Reshaping an antibody Fv against ferrous iron transport protein A

The target is ferrous iron transport protein A from Oscillospiraceae: MSLISLNTLAVGEKAYVSKLGFGAKDRRRMQDIGLIDGTRVECLGKAISGDPAAYLIRGAVIALRSEDAAKIAVSKI

The starting design is an antibody Fv: VH: EVQLQQSGTVLARPGTSVKMSCKASGYTFTNYFAHWVKQRPGQGLEWIGSIFLSLGNTNYKQKFKGKAKLTAVTSASTAYMEVNSLTNEDSAVYYCTRDYNFIPLAYWGQGTLVTVSA VL: DIQMTQTTSSLSASLGDRVTIGCRASQDSIFGVNWYQQKPDGAVRLLIYYSDELASGVPSRFSGSGSGTHFSLTISNLEQEDIGTYFCHQSGLGTETFGSGTKLEIK

All structures and binding effects described here come from computational prediction, and none from a laboratory measurement. Numbering runs sequentially along each chain. Binder residues are marked VH or VL, and unmarked residues belong to the target.

In the starting design, VH Phe102 in CDR-H3 nestles among Val17, Ser18 and Leu20 on a target strand and Leu35, Ile36 and Asp37 on a loop. VH Asn31, VH Phe52 and VH Leu55 gather around Tyr16. The light chain surrounds Lys19, which forms a salt bridge with VL Glu96 and a hydrogen bond with the backbone of VL Gly92, while VL Glu53 pairs with Arg27 on a helix. Each new design is built on, and compared with, the best one so far, called the parent sequence.

1. Swapping VH Asn101 to Lys in CDR-H3 is predicted to be neutral. The asparagine rests against Asp37, whereas the lysine only grazes it. Opposite charges might be expected to pair up, but no salt bridge appears, and the swap is not kept.

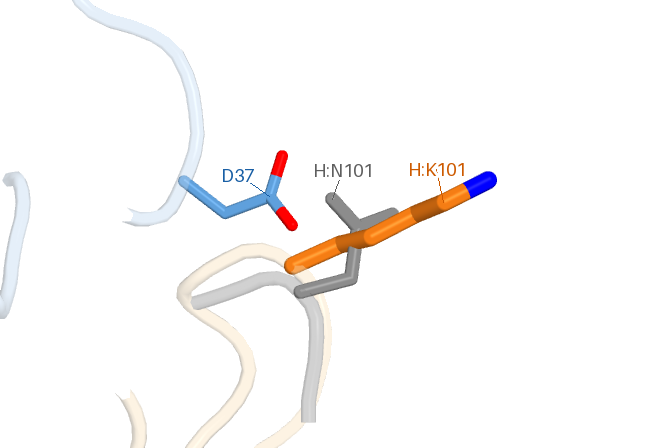
VH Asn101 to Lys beside Asp37, with the old side chain in gray, the new one in orange and the target in blue. The close-ups each come from a single predicted structure, whose polar contacts are dashed; only those that persist from model to model count as bonds in the text.

2. VL Phe31 to Ile, in CDR-L1, is predicted to impair binding. The phenylalanine lies across Lys19, Leu20, Gly21 and Ala73. The isoleucine design cannot be placed reliably on the target, but a plausible reading is that a short, branched side chain covers this patch less well than a flat ring.

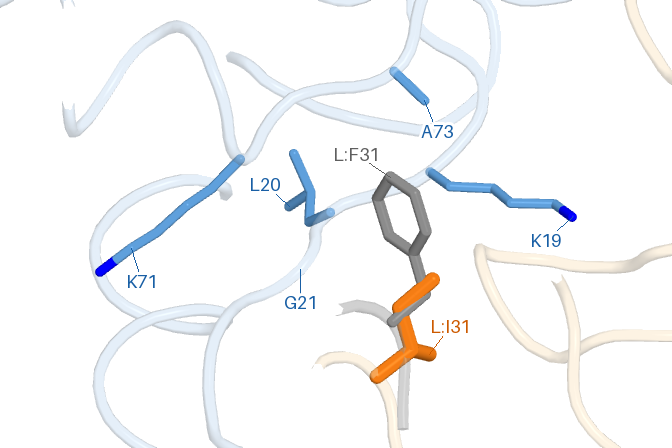
VL Phe31 to Ile, with Lys19, Leu20, Gly21, Lys71 and Ala73.

3. This design combines VH Asn57 to Glu, VH Asn101 to Lys, VL Ser91 to Asn and VL Gly94 to Ala, and is predicted to be strongly deleterious. In the parent sequence, these positions meet Met1, Asp37, Lys19 and, faintly, Leu3, respectively. The new pose is uncertain. The lysine's neutral showing on its own points toward the other swaps or the combination.

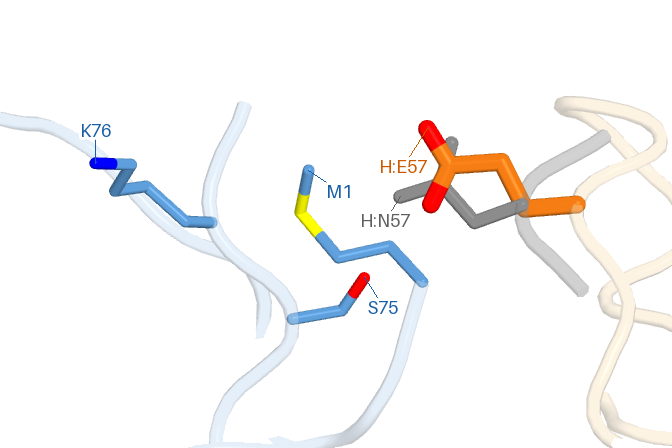
VH Asn57 to Glu, with Met1, Ser75 and Lys76.

4. Together, VH Asn31 to Phe, VH Asn57 to Arg, VL Tyr50 to Trp and VL Gly94 to Arg are predicted to impair binding. Before the swaps, VL Tyr50 hydrogen-bonds to the Leu20 backbone and leans on Arg27, while the two asparagines reach Tyr16, Gly38 and Met1. Every replacement is larger, so crowding is possible, though there is no dependable pose to confirm it.

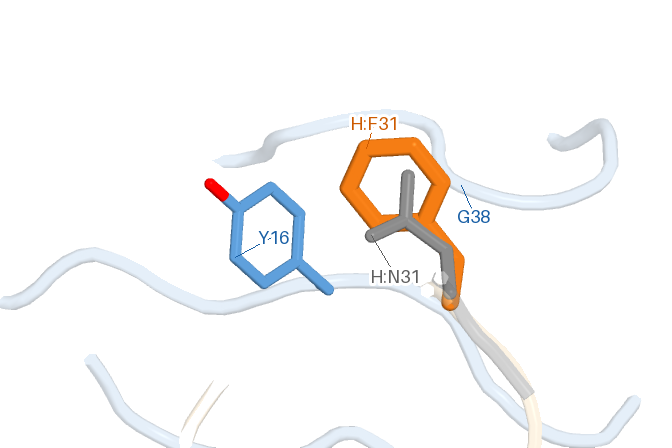
VH Asn31 to Phe, next to Tyr16 and Gly38.

5. VH Tyr32 to Phe joins VL Ser91 to Gly, VL Gly92 to Leu and VL Gly94 to Ala in a design predicted to impair binding severely. Phenylalanine lacks the hydroxyl that tyrosine can offer its hydrogen-bond partner, Asp37. The VL swaps change where the flexible glycines fall in CDR-L3, which may distort the backbone that holds Lys19. With the pose unresolved, neither explanation can be singled out.

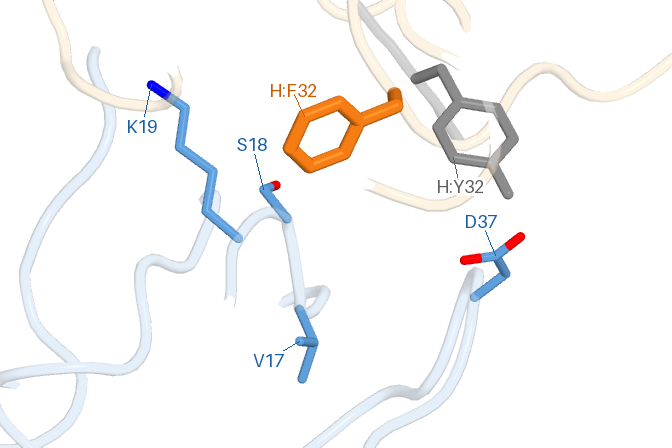
VH Tyr32 to Phe, laid onto the parent's pose, with Val17, Ser18, Lys19 and Asp37.

6. The combination of VH Asn31 to Lys, VH Phe52 to Leu, VL Phe31 to Asn and VL Glu53 to Arg is predicted to be highly deleterious. It removes one ring from Tyr16 and Ser75 and another from the patch around Lys19, and it turns the acidic partner of Arg27 into a like charge. Any of these could contribute, and the new contacts cannot be read with confidence.

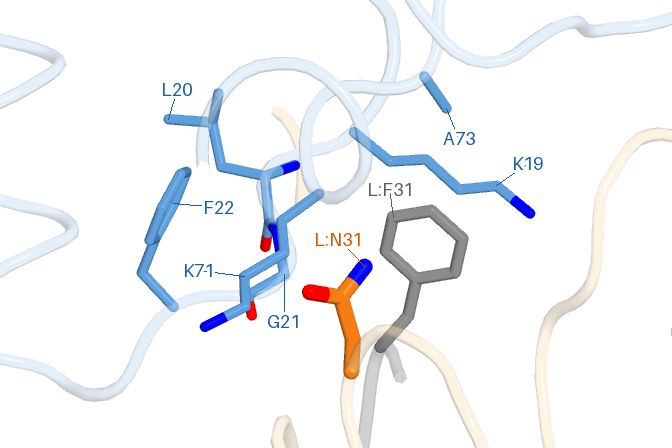
VL Phe31 to Asn, laid onto the parent's pose, with Lys19 through Phe22, Lys71 and Ala73.

7. In CDR-H2, VH Leu55 to Glu is predicted to leave binding about the same. Leucine sits against Tyr16, while glutamate finds no lasting partner. Elsewhere, VH Phe33 picks up Ser18, and VL Glu53 loses its salt bridge to Arg27. Neither lost contact seems essential in this setting.

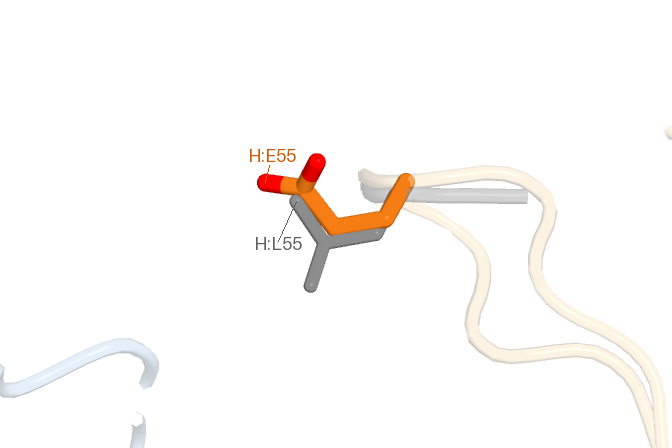
VH Leu55 to Glu, with the old binder laid onto the new pose and no target residue near enough to draw.

8. Shortening VH Asn59 to Ser is predicted to be neutral. This CDR-H2 position gives up its contact with Ser2, suggesting that this touch on the target's N-terminal loop contributes little. The starting design is still the parent sequence.

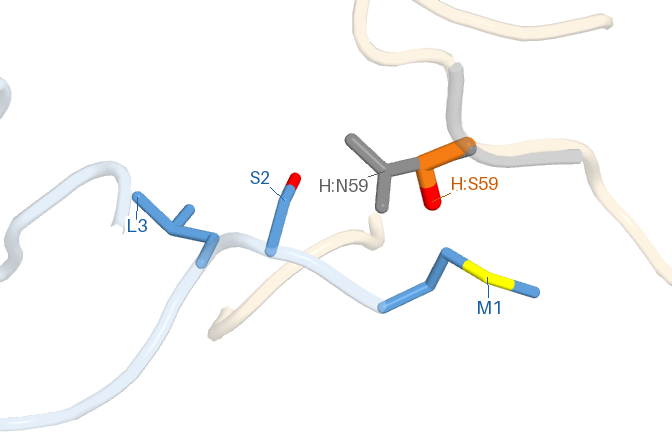
VH Asn59 to Ser, with Met1, Ser2 and Leu3.

9. VL Gly94 to Val, in CDR-L3, is predicted to improve binding. Glycine only brushes Leu3, and valine only brushes Leu3 and Lys19, so the benefit may come from a wider resettling. The VH Asn101 backbone gains a hydrogen bond to Arg27, VL Phe31 reaches Ile72, and VL Glu53 trades its Arg27 salt bridge for a hydrogen bond to the Ala24 backbone. Packing is lost between VL Tyr50 and Arg27 and between VL Ser91 and Lys19. This design becomes the parent sequence.

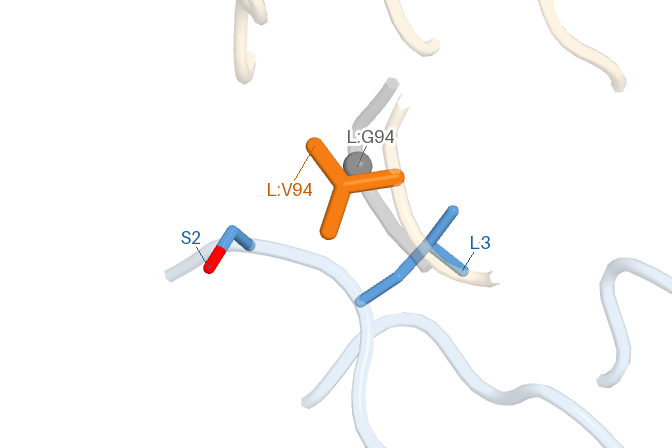
VL Gly94 to Val, with Ser2 and Leu3.

10. Trimming VH Leu55 to Val is predicted to be beneficial. Both side chains lie against Tyr16, but now VH Phe52 also meets Ser18, and VL Tyr50 returns to Arg27. The smaller residue may preserve the hydrophobic contact while letting the Fv settle differently. The swap is carried forward.

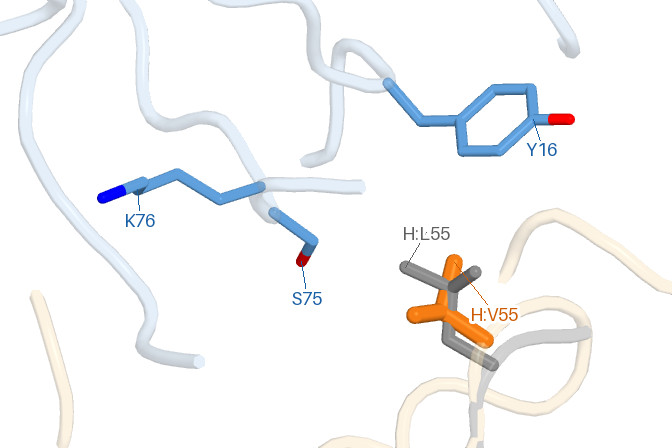
VH Leu55 to Val, with Tyr16, Ser75 and Lys76.

11. Changing VL Ser91 to Asp in CDR-L3 is predicted to impair binding. In the parent sequence, serine hydrogen-bonds to Lys19; aspartate presses against it and forms a salt bridge. VL Tyr50 gains contacts with Gly21 and Phe22, but VH Phe52 leaves Ser18 and Ser75, and VH Asn57 loses a hydrogen bond to the Lys76 backbone. The new charge pair may not repay those losses and the cost of stripping water from a carboxylate, so serine's gentler bond may suit the site better.

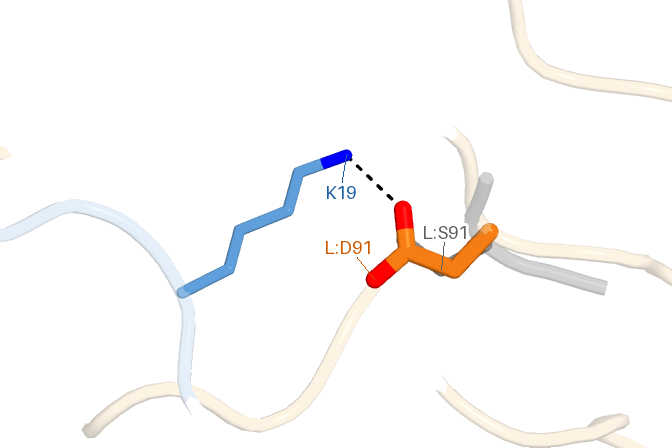
VL Ser91 to Asp, beside Lys19.

12. A design with VH Phe29 to Ser, VH Phe33 to Gln, VH Ser54 to Ala and VH Val55 to Leu is predicted to improve binding greatly. The restored leucine spans Tyr16, Ser75 and Ile77, where valine meets only Tyr16. VH Gln33 keeps the contact with Leu3 but gives up Ser18 and Lys19. VH position 29 has no stable target contact before or after, and VH position 54 loses a faint one with Tyr16. Hydrogen bonds appear between VH Asn31 and the Gly38 backbone and between the VH Asn101 backbone and Asp37, and VH Asn59 meets Ser2. Some contacts lapse, including a bond from the VL Leu93 backbone to Lys19. The swaps may jointly reseat the VH loops, but none can take the credit alone. All four enter the parent sequence.

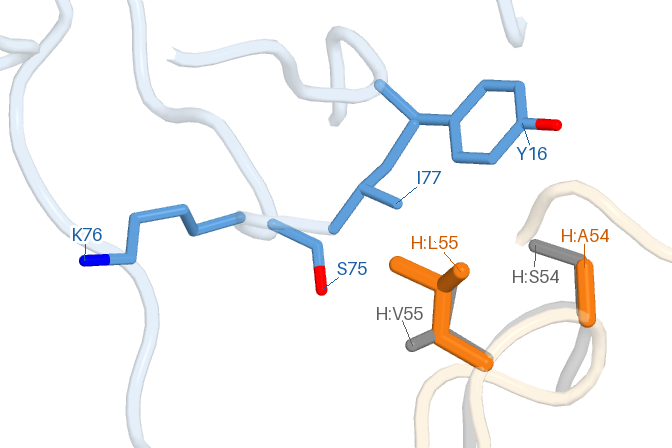
VH Val55 to Leu and VH Ser54 to Ala, with Tyr16, Ser75, Lys76 and Ile77.

13. VL Gly92 to Glu is predicted to be deleterious. Its backbone hydrogen bond to Lys19 survives, and VL Leu93 adds another, but the new acid makes no salt bridge. Meanwhile, VH Asn31 loses its packing against Tyr16 and its bond to Gly38, and VH Gln33 leaves Leu3. A side chain here may shift the fit at the heavy chain's expense.

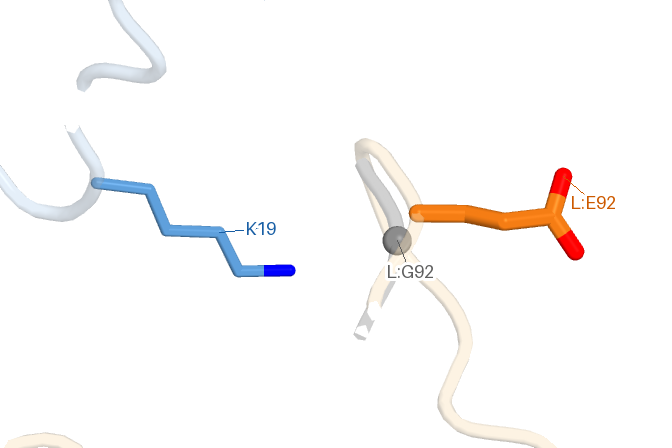
VL Gly92 to Glu, beside Lys19.

14. On its own, VH Asn31 to Phe in CDR-H1 is predicted to be neutral. The ring stays against Tyr16 and Gly38 but cannot make the asparagine's hydrogen bond to the Gly38 backbone. Gains elsewhere, such as a bond from VH Ser29 to Asp37, appear to offset losses such as the contact of VH Phe102 with Gln31. The parent sequence keeps asparagine.

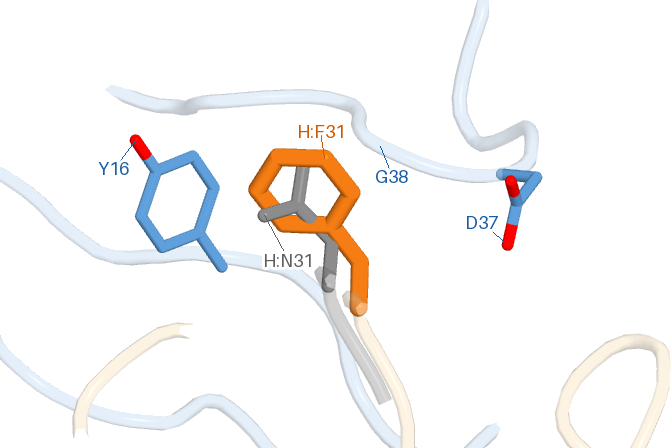
VH Asn31 to Phe, with Tyr16, Asp37 and Gly38.

15. Tried on the current parent sequence, VL Ser91 to Asp is again predicted to impair binding. A salt bridge once more replaces the hydrogen bond to Lys19. VL Tyr50 engages Gly21 and Phe22 while losing Arg27 and its bond to the Leu20 backbone, and VH Gln33 loses Leu3. A similar result in two backgrounds suggests that aspartate here disturbs the surrounding fit.

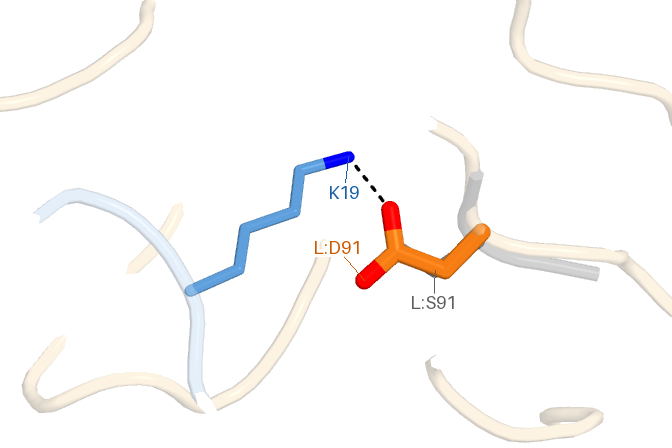
VL Ser91 to Asp, shown with Lys19.

16. Combining VH Phe102 to Arg, VL Ile30 to Tyr, VL Tyr50 to Arg and VL Leu93 to Val is predicted to be severely deleterious. One arginine replaces the ring lodged among Val17, Leu20, Leu35 and Ile36, and the other replaces a neighbor of Arg27. The remaining swaps alter residues touching Lys71, Leu3, Ile4 and Ala73. Charge in a greasy site and repulsion are reasonable suspects, but no trustworthy pose emerges to test them.

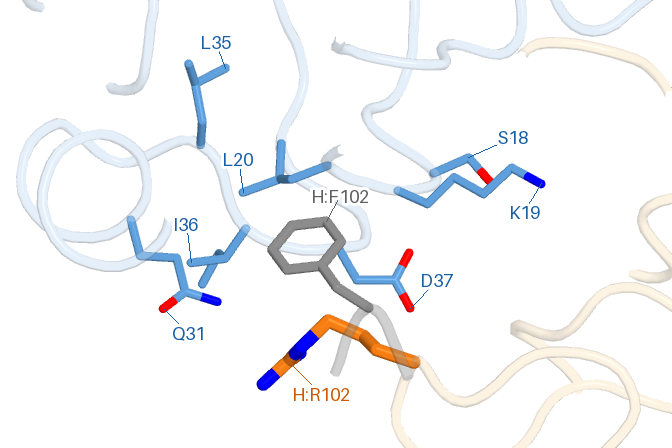
VH Phe102 to Arg, with Ser18 through Leu20, Gln31 and Leu35 through Asp37.

17. VL Ile30 to Thr, in CDR-L1, is predicted to make little difference to binding. Isoleucine rests on Lys71, while threonine merely skims Gly21. VH Gln33 takes over from VH Asn57 in hydrogen-bonding to Ser75, and VL Leu93 exchanges its Leu3 contact for a backbone bond to Lys19. The isoleucine seems dispensable, but the parent sequence stays as it is.

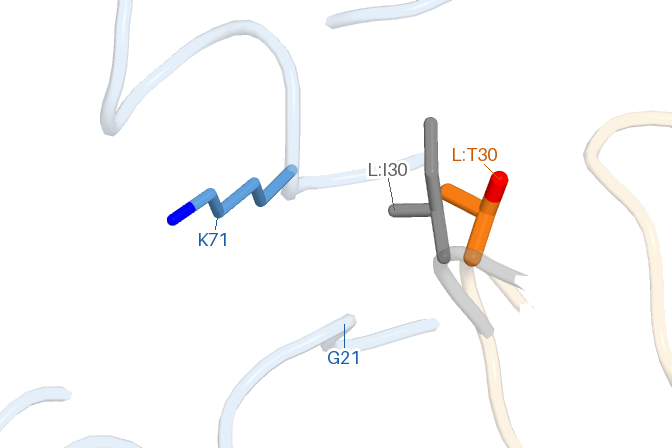
VL Ile30 to Thr, with Gly21 and Lys71.

The best design overall is design 12: VH: EVQLQQSGTVLARPGTSVKMSCKASGYTSTNYQAHWVKQRPGQGLEWIGSIFLALGNTNYKQKFKGKAKLTAVTSASTAYMEVNSLTNEDSAVYYCTRDYNFIPLAYWGQGTLVTVSA VL: DIQMTQTTSSLSASLGDRVTIGCRASQDSIFGVNWYQQKPDGAVRLLIYYSDELASGVPSRFSGSGSGTHFSLTISNLEQEDIGTYFCHQSGLVTETFGSGTKLEIK

It differs from the start by VH Phe29 to Ser, VH Phe33 to Gln, VH Ser54 to Ala and VL Gly94 to Val. It is predicted to bind far better than the starting design, and its modelled interface is a confident one.

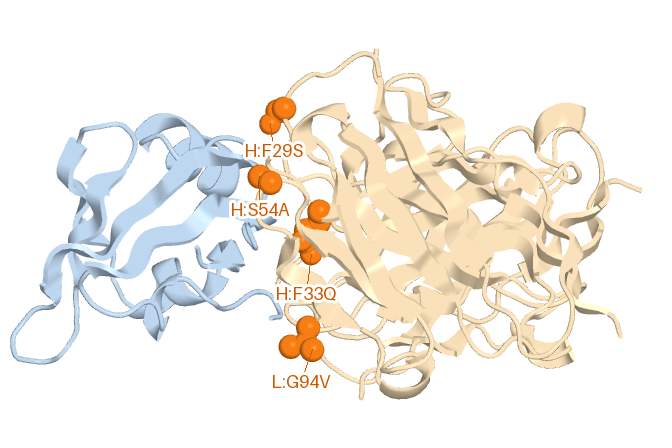
The whole final complex, with the target in pale blue, the binder in pale orange and side chains that differ from the start as orange spheres.

So what does this target want from a binder? The predictions favor aromatic side chains along the stretch from Tyr16 to Gly21. VH Phe102 fills the largely hydrophobic site between the strand and the Leu35 to Asp37 loop, VH Phe52 covers Tyr16 and Ser75, VL Tyr50 bonds to the Leu20 backbone, and VL Phe31 lies over Lys19, Gly21, Lys71 and Ala73. Only VL Phe31 is tested alone; the case for the others rests on contacts and combined swaps.

Around Lys19, the favored arrangement is an acid at VL Glu96, a small neutral hydrogen-bond partner at VL Ser91 and the bare backbone of VL Gly92, with valine preferred to glycine at VL position 94. On the heavy chain, the predictions favor VH Ser29, VH Gln33, VH Ala54 and VH Leu55 as a set, since valine outperforms leucine at that last position in an earlier background. VH Asn31, VH Asn59, VH Asn101 and VL Ile30 each tolerate the single swap tried.

The predictions argue against removing the interface rings, placing extra acids at VL positions 91 and 92 and, less certainly, putting positive charge beside Arg27 or in the hydrophobic site. Even a new salt bridge needs to be weighed against what changes across the rest of the interface.